Q: The target is chitooligosaccharide deacetylase from Alphaproteobacteria: MPRTSEKPVTLSFDNGPHPEVTPLVLDVLARHDIRTTFFVVGQKLVENLDVARRARDEGHWIGNHTWSHSHPFREKGDAAFVASEIDRTQSAIGALAHDDKLFRPYGGAGRRDGALNSVAAEHLRKHRFTCVMWNSVPGDFRDAVGWPDTARRQISEIDWPLVVLHDIHGDAMTRLDRFVSTLKDEGYSFRQELPASTIVIQRGQPTEALGGVLAN

The starting design is a 90-residue minibinder: PDFTGLTLEEFARQARKLMRELRRRPGSTDLRDQFLFALRQNPDKLAKLFSIAADPKESERARREAARIVRDAEELYEENWGRGIDVVFL

Computed backbone of the complex, before any changes:
Amino acid sequence: MPRTSEKPVTLSFDNGPHPEVTPLVLDVLARHDIRTTFFVVGQKLVENLDVARRARDEGHWIGNHTWSHSHPFREKGDAAFVASEIDRTQSAIGALAHDDKLFRPYGGAGRRDGALNSVAAEHLRKHRFTCVMWNSVPGDFRDAVGWPDTARRQISEIDWPLVVLHDIHGDAMTRLDRFVSTLKDEGYSFRQELPASTIVIQRGQPTEALGGVLAN
Amino acid sequence: PDFTGLTLEEFARQARKLMRELRRRPGSTDLRDQFLFALRQNPDKLAKLFSIAADPKESERARREAARIVRDAEELYEENWGRGIDVVFL
């Protein structure tokens, strides 16, 4: 399909919901008429269901980011742990879930990072999950002041960036409003769609990208 | 080990203690596990230390102390797991 002249960028948020930061993010996104995906940690979700419900009601997608965020599956990847981390969270998401059963594993996006092992991949395939990675990591968790500039540099080098930010405790997200405004001024269009290049399993079917992230 | 419920100061103190102990006994799997659990159970506190180290509004003393903890933890994490500490957040 021909590319449009549009410069797409997709935002996503991991590790929430947070009772104060996630509402701040939602307020900014609503002001800019942007919908995104929130990949929630099950333990945080059950403490902040009202926040996740608000996000869903405002048009955002809710994805699964494991129950505990405690171990990449290479480090602890037996069937019982894998099933518990994925399925317990999916149960807690419940009716808030996207039809595609969106999942992002704990860990990095490369094979060496060990976020996925063969046991986890088989579980995701069997239960028809859509496993989504990312291709831009500005380091908001490390650099609350400078992450917007880092993100802009990364975004400029990627055809369709999927940016991972974190709605966690701290001051990083106070810069979100200006960041969005700046990208809009630079001609970027915010999309909710998840770029195909970041999807390693789609509704249970492996994509060509799976081999690049799968650890044994 | 339970490293939940700590204040930022308590977390920093425990992290420094574990970093010193692990340097004395680098082959200890128990100390490695404790160090890993402390970091993974406190991503918000680790993020706060990163923030303090980079924030010009913080005192010079607070910035230096936070930066020292972060640098030492980052080095030790990479030495023990061969990866940057940032993966803790991802």

All structures and binding changes here are computed predictions, not measurements.

How does the binder mutation F89->Q compare with the starting design?

A: It probably underperforms by a wide margin. In helix 5, F89 rests against target F141 while its backbone hydrogen-bonds to target N15 and H166. The glutamine candidate cannot be placed reliably, so blaming the lost aromatic contact is an inference.

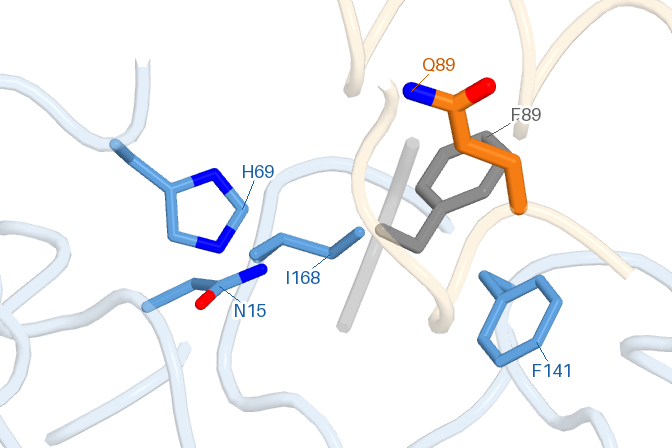
F89->Q overlaid on the starting pose near target N15, H69, F141 and I168, with the old side chain gray, the new one orange and target residues blue. Here and below, any dashes link polar atoms that lie close in one sampled model; the description keeps to bonds found in a majority of the models.

Q: Does V87->E make the association less stable?

A: No, it is predicted to become far more stable, and this candidate becomes the current lead. The helix 5 valine lies against target G107, whereas glutamate forms a salt bridge with target R74, which apparently outweighs the like charge of target E75 nearby. Binder P43, A47 and S51 also gain contacts with target I168, H169 and D171, respectively.

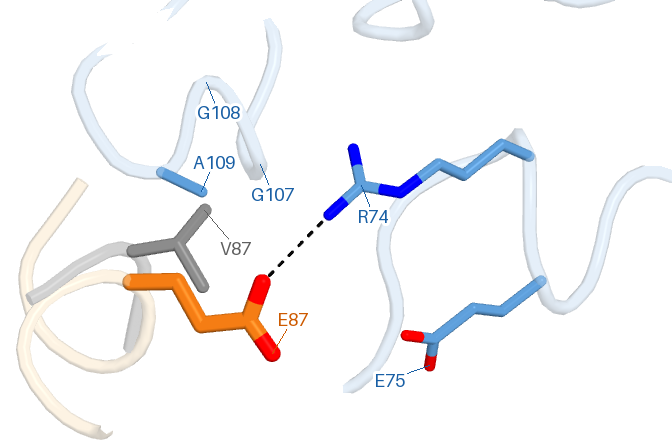
V87->E beside target R74, E75 and G107.

Q: With W81->T added, does the binder hold the target more tightly?

A: Yes, much more tightly in the prediction, so T81 joins E87 in the current lead. The helix 4 tryptophan has no consistent target contact, and threonine only grazes target E75. Binder R83 now meets target R74, perhaps because removing bulk lets its loop settle, but the contacts hardly explain so large a gain.

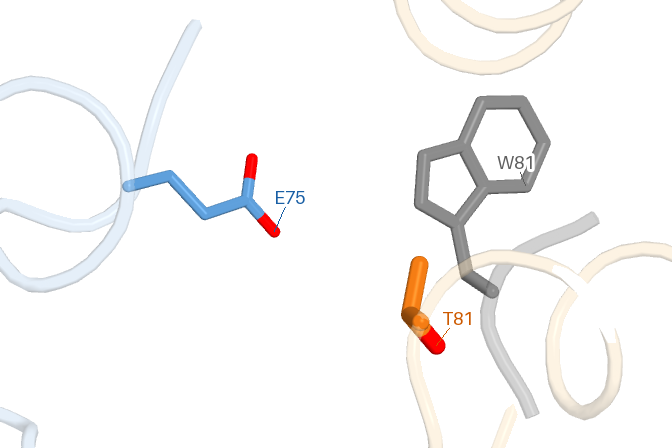
W81->T beside target E75.

Q: If the binder carried R40->Y, would binding get stronger?

A: No, it is expected to weaken sharply. From helix 2, arginine makes a salt bridge to target E75 and a hydrogen bond to target Y106. Tyrosine lies against both and along target S70 to P72, but has no charge to pair with. Even a new bridge from binder R32 to target E75 does not appear to compensate.

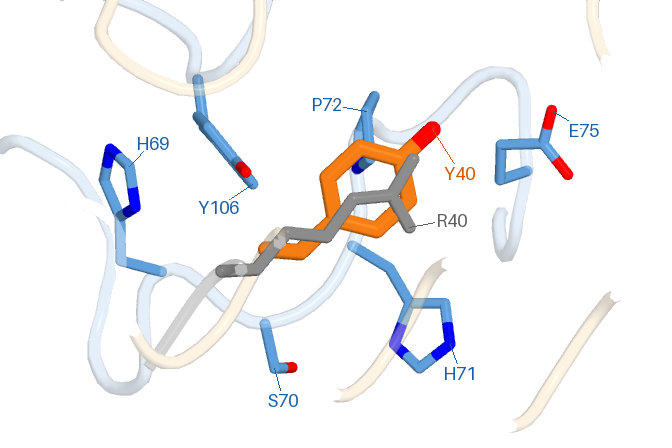
R40->Y among target S70, H71, P72, E75 and Y106.

Q: Does F89->L favor or disfavor binding?

A: It strongly disfavors binding, as modelled. Leucine keeps the backbone hydrogen bonds and still touches target F141, but loses the contact that phenylalanine has with target H169 in the current lead. Hydrophobicity alone seems insufficient, and a flat ring probably fits these target rings better.

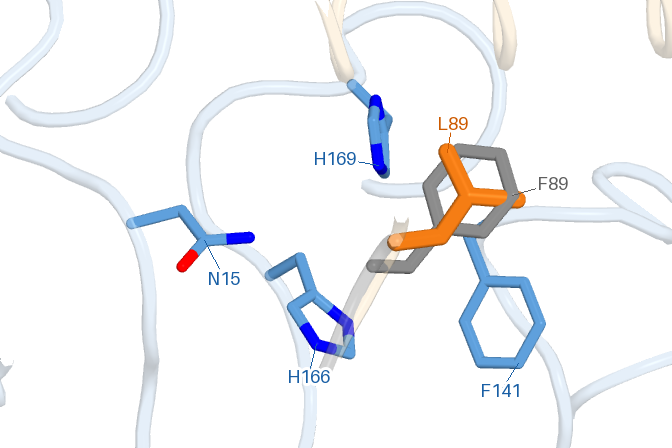
F89->L with target N15, F141, H166 and H169.

Q: Would F50->L be a step backward?

A: Yes, predicted binding worsens. The helix 3 phenylalanine lies against target R142, as does leucine, while binder F89 loses touch with target H169. An aromatic face can attract arginine's positive charge in a way that an aliphatic chain cannot, which may account for the difference.

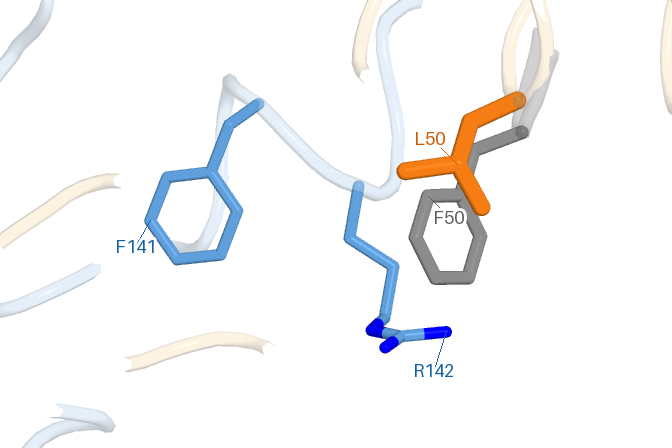
F50->L beside target F141 and R142.

Q: How does F89->Y fare against the current lead?

A: It probably underperforms. Tyrosine preserves the backbone hydrogen bonds and the contacts with target F141 and H169, and also presses against target H166. The contacts do not explain the decline, though the added hydroxyl may be awkward to accommodate.

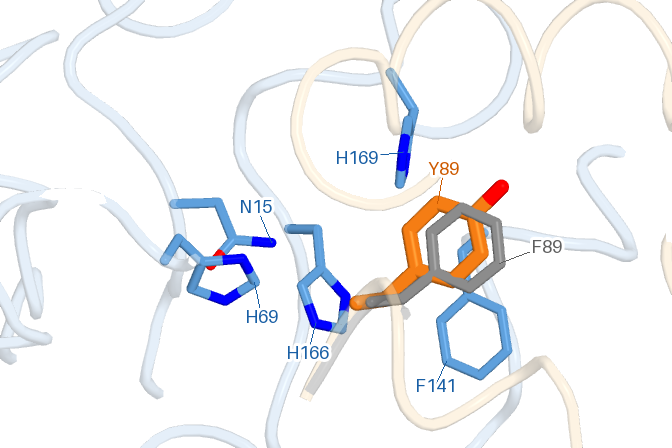
F89->Y among target N15, H69, F141, H166 and H169.

Q: Does F50->E destabilize the complex?

A: Yes, the computed association is far less stable. Glutamate might look like a natural partner for target R142, but this candidate yields no trustworthy bound arrangement. Presumably an opposite charge cannot replace the ring's broad surface against that arginine.

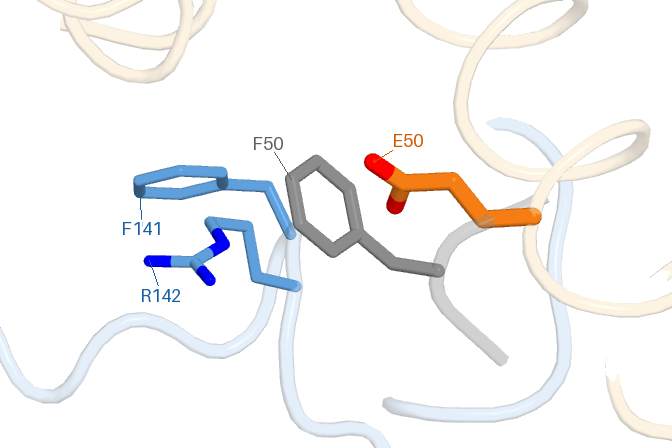
F50->E with target F141 and R142.

Q: Does the F50->Y candidate bind more tightly than the current lead?

A: No, predicted binding is much weaker. Tyrosine still meets target R142, but binder P43, A47 and S51 lose their respective links to target I168, H169 and D171. The hydroxyl may nudge helix 3 out of position, so aromatic character alone does not seem enough.

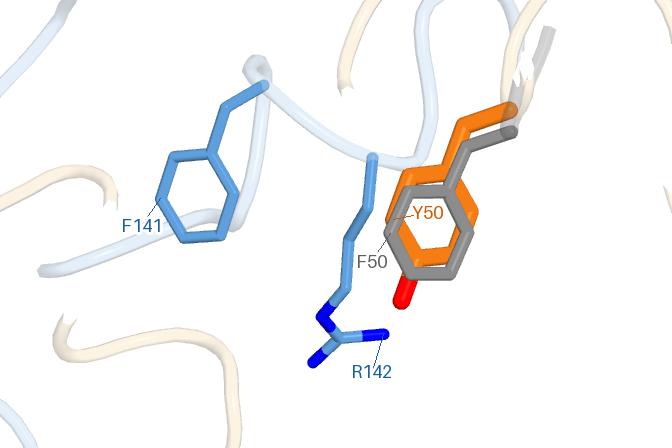
F50->Y next to target F141 and R142.

Q: Would F50->Q strengthen binding?

A: No, binding is expected to weaken greatly. There is no dependable structure to show what becomes of the contact with target R142. Since neutral glutamine also fares badly, the trouble with glutamate probably goes beyond charge to the loss of a nonpolar ring.

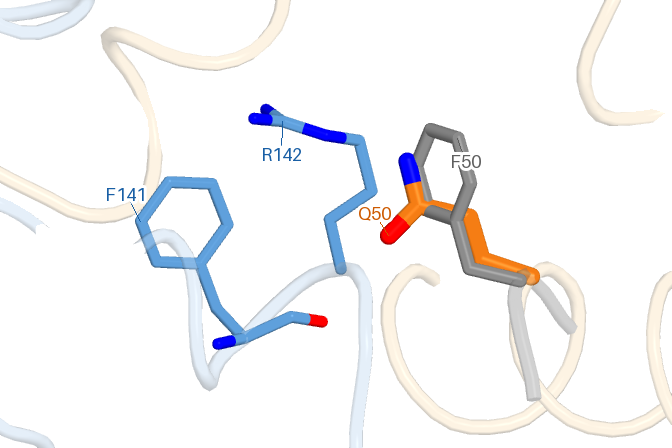
F50->Q near target F141 and R142.

Q: Is D86->I favorable or unfavorable for binding?

A: It is predicted to be unfavorable. The helix 5 aspartate touches target F141 and forms a salt bridge with target R142. Isoleucine retains only the F141 contact, suggesting that the charge pair is worth more here than extra hydrophobic surface.

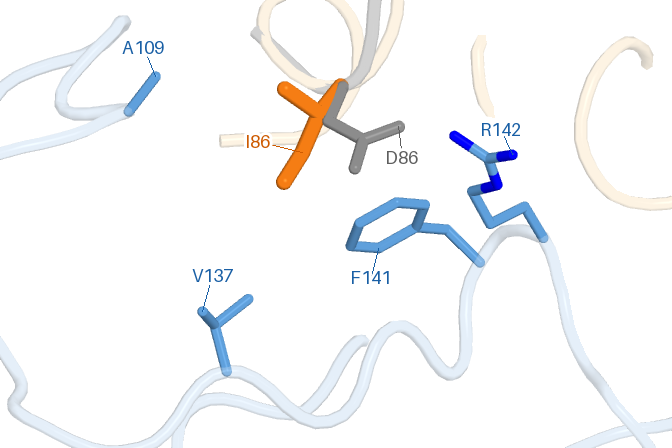
D86->I with target A109, V137, F141 and R142.

Q: Would E87->W set the binder back?

A: Yes, modelled binding worsens severely. Tryptophan spreads over target R74, G107 and A109 but gives up glutamate's salt bridge to R74. Helix 3 also loses contacts, including the bridge from binder K48 to target D171, so the cost may extend across the interface.

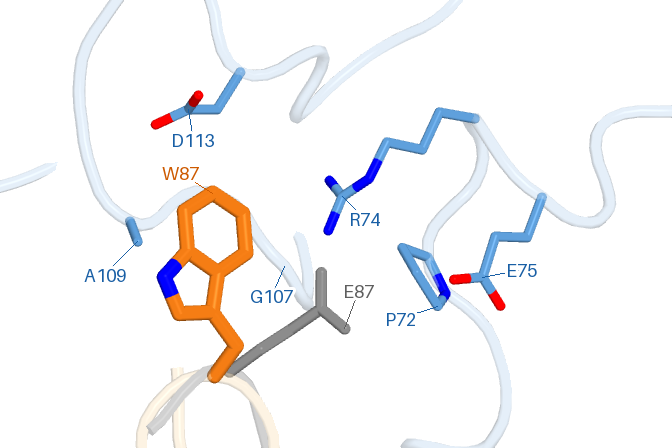
E87->W among target R74, E75, G107 and A109.

Q: How does A47->M measure up to the current lead?

A: It probably falls short. Alanine in helix 3 sits against target F141 and H169, while methionine exchanges H169 for target I168. Binder Q41, P43 and K48 lose contacts too, as though the longer side chain props the surfaces apart.

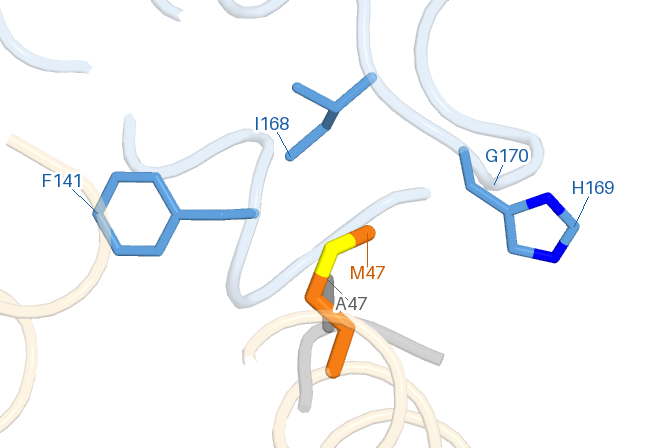
A47->M beside target F141, I168 and H169.

Q: Does F89->Q, now made in the current lead, loosen the association?

A: Yes, the complex is predicted to be far less stable. Phenylalanine here contacts target F141 and H169, and with glutamine the binder's placement is again uncertain. E87 and T81 apparently cannot make up for the missing ring.

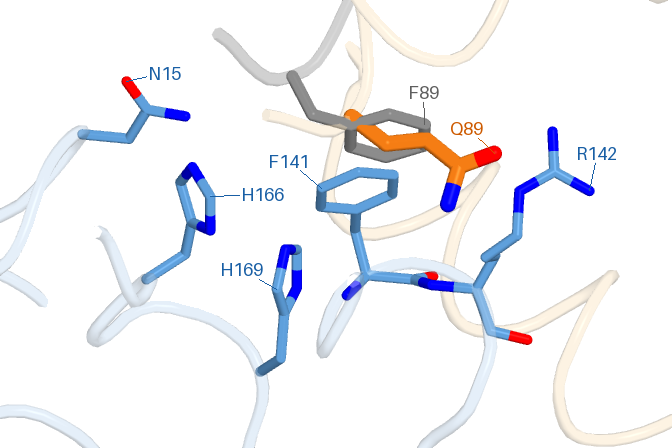
F89->Q overlaid on the current lead's pose near target N15, F141, H166 and H169.

Q: Is binding tighter with E87->Y?

A: No, it is computed to be much weaker. Tyrosine reaches target G107, A109 and D113, but the salt bridge to target R74 disappears, along with the same helix 3 contacts lost with tryptophan. Valine, tryptophan and tyrosine all trail glutamate, which points to charge as the useful property.

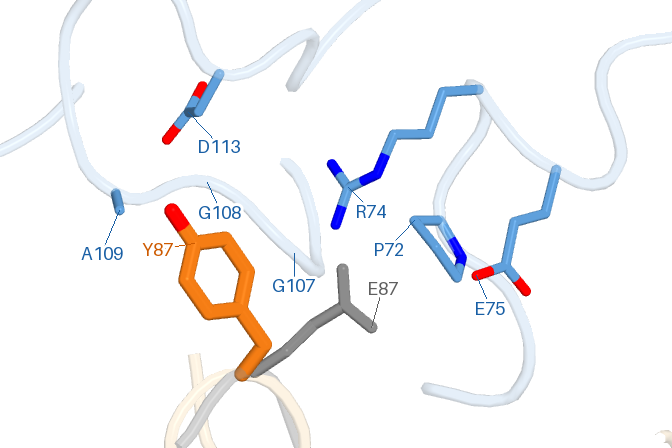
E87->Y among target R74, G107, A109 and D113.

Q: If the binder carried F37->V, would its hold get stronger?

A: Yes, it is predicted to strengthen, and the mutation is kept. In the current lead, F37 in helix 2 has no persistent target contact, whereas valine nestles against target S70. Binder D33 gains a hydrogen bond to target H71, and binder R40 gains them to target H69 and S70, although binder F89 and L90 give up contacts with target H169 and H65. The smaller side chain may let helix 2 approach this loop more closely.

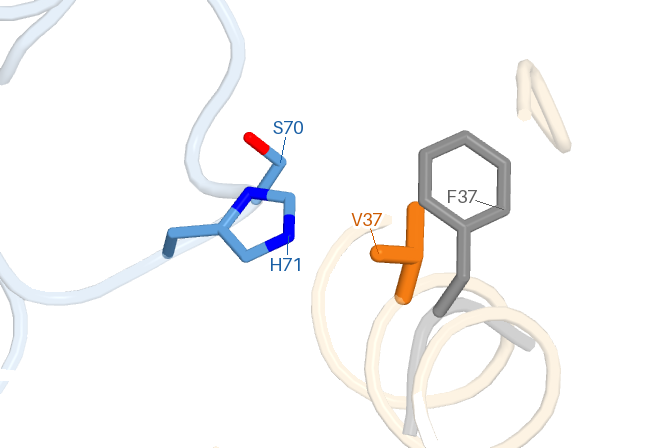
F37->V beside target S70 and H71.

Q: Which candidate ranks highest overall?

A: The one combining V87->E, W81->T and F37->V, which has a confidently modelled interface and is predicted to bind far better than the start: PDFTGLTLEEFARQARKLMRELRRRPGSTDLRDQFLVALRQNPDKLAKLFSIAADPKESERARREAARIVRDAEELYEENTGRGIDEVFL

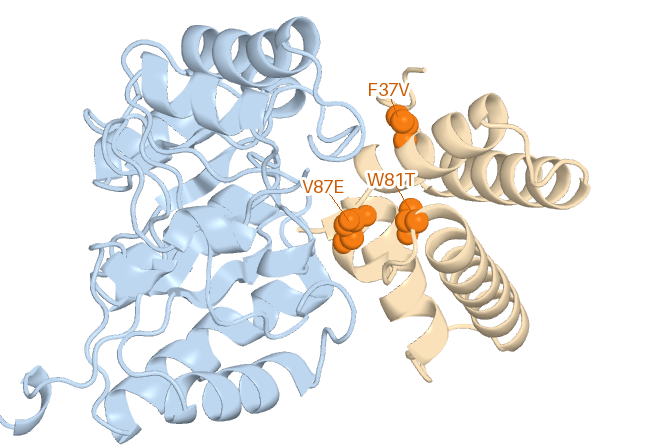
The final complex, with the target pale blue, the binder pale orange and its changed side chains V37, T81 and E87 as orange spheres.

Q: What does this target want from a binder?

A: The predictions favor complementary charges along its loops: binder E87 for target R74, binder D86 for target R142, and binder R40 for target E75. Hydrophobic or aromatic alternatives at those positions rank lower, even when they touch more of the target.

They also favor phenylalanine at binder position 50, against target R142, and at 89, against target F141 and H166. Leucine, tyrosine and glutamine fall short at both, as does glutamate at 50.

Finally, they favor small side chains at binder positions 37, 47 and 81, where valine, alanine and threonine outrank the larger residues compared. Bulk there seems best avoided, probably because it keeps neighboring binder residues from settling against the target.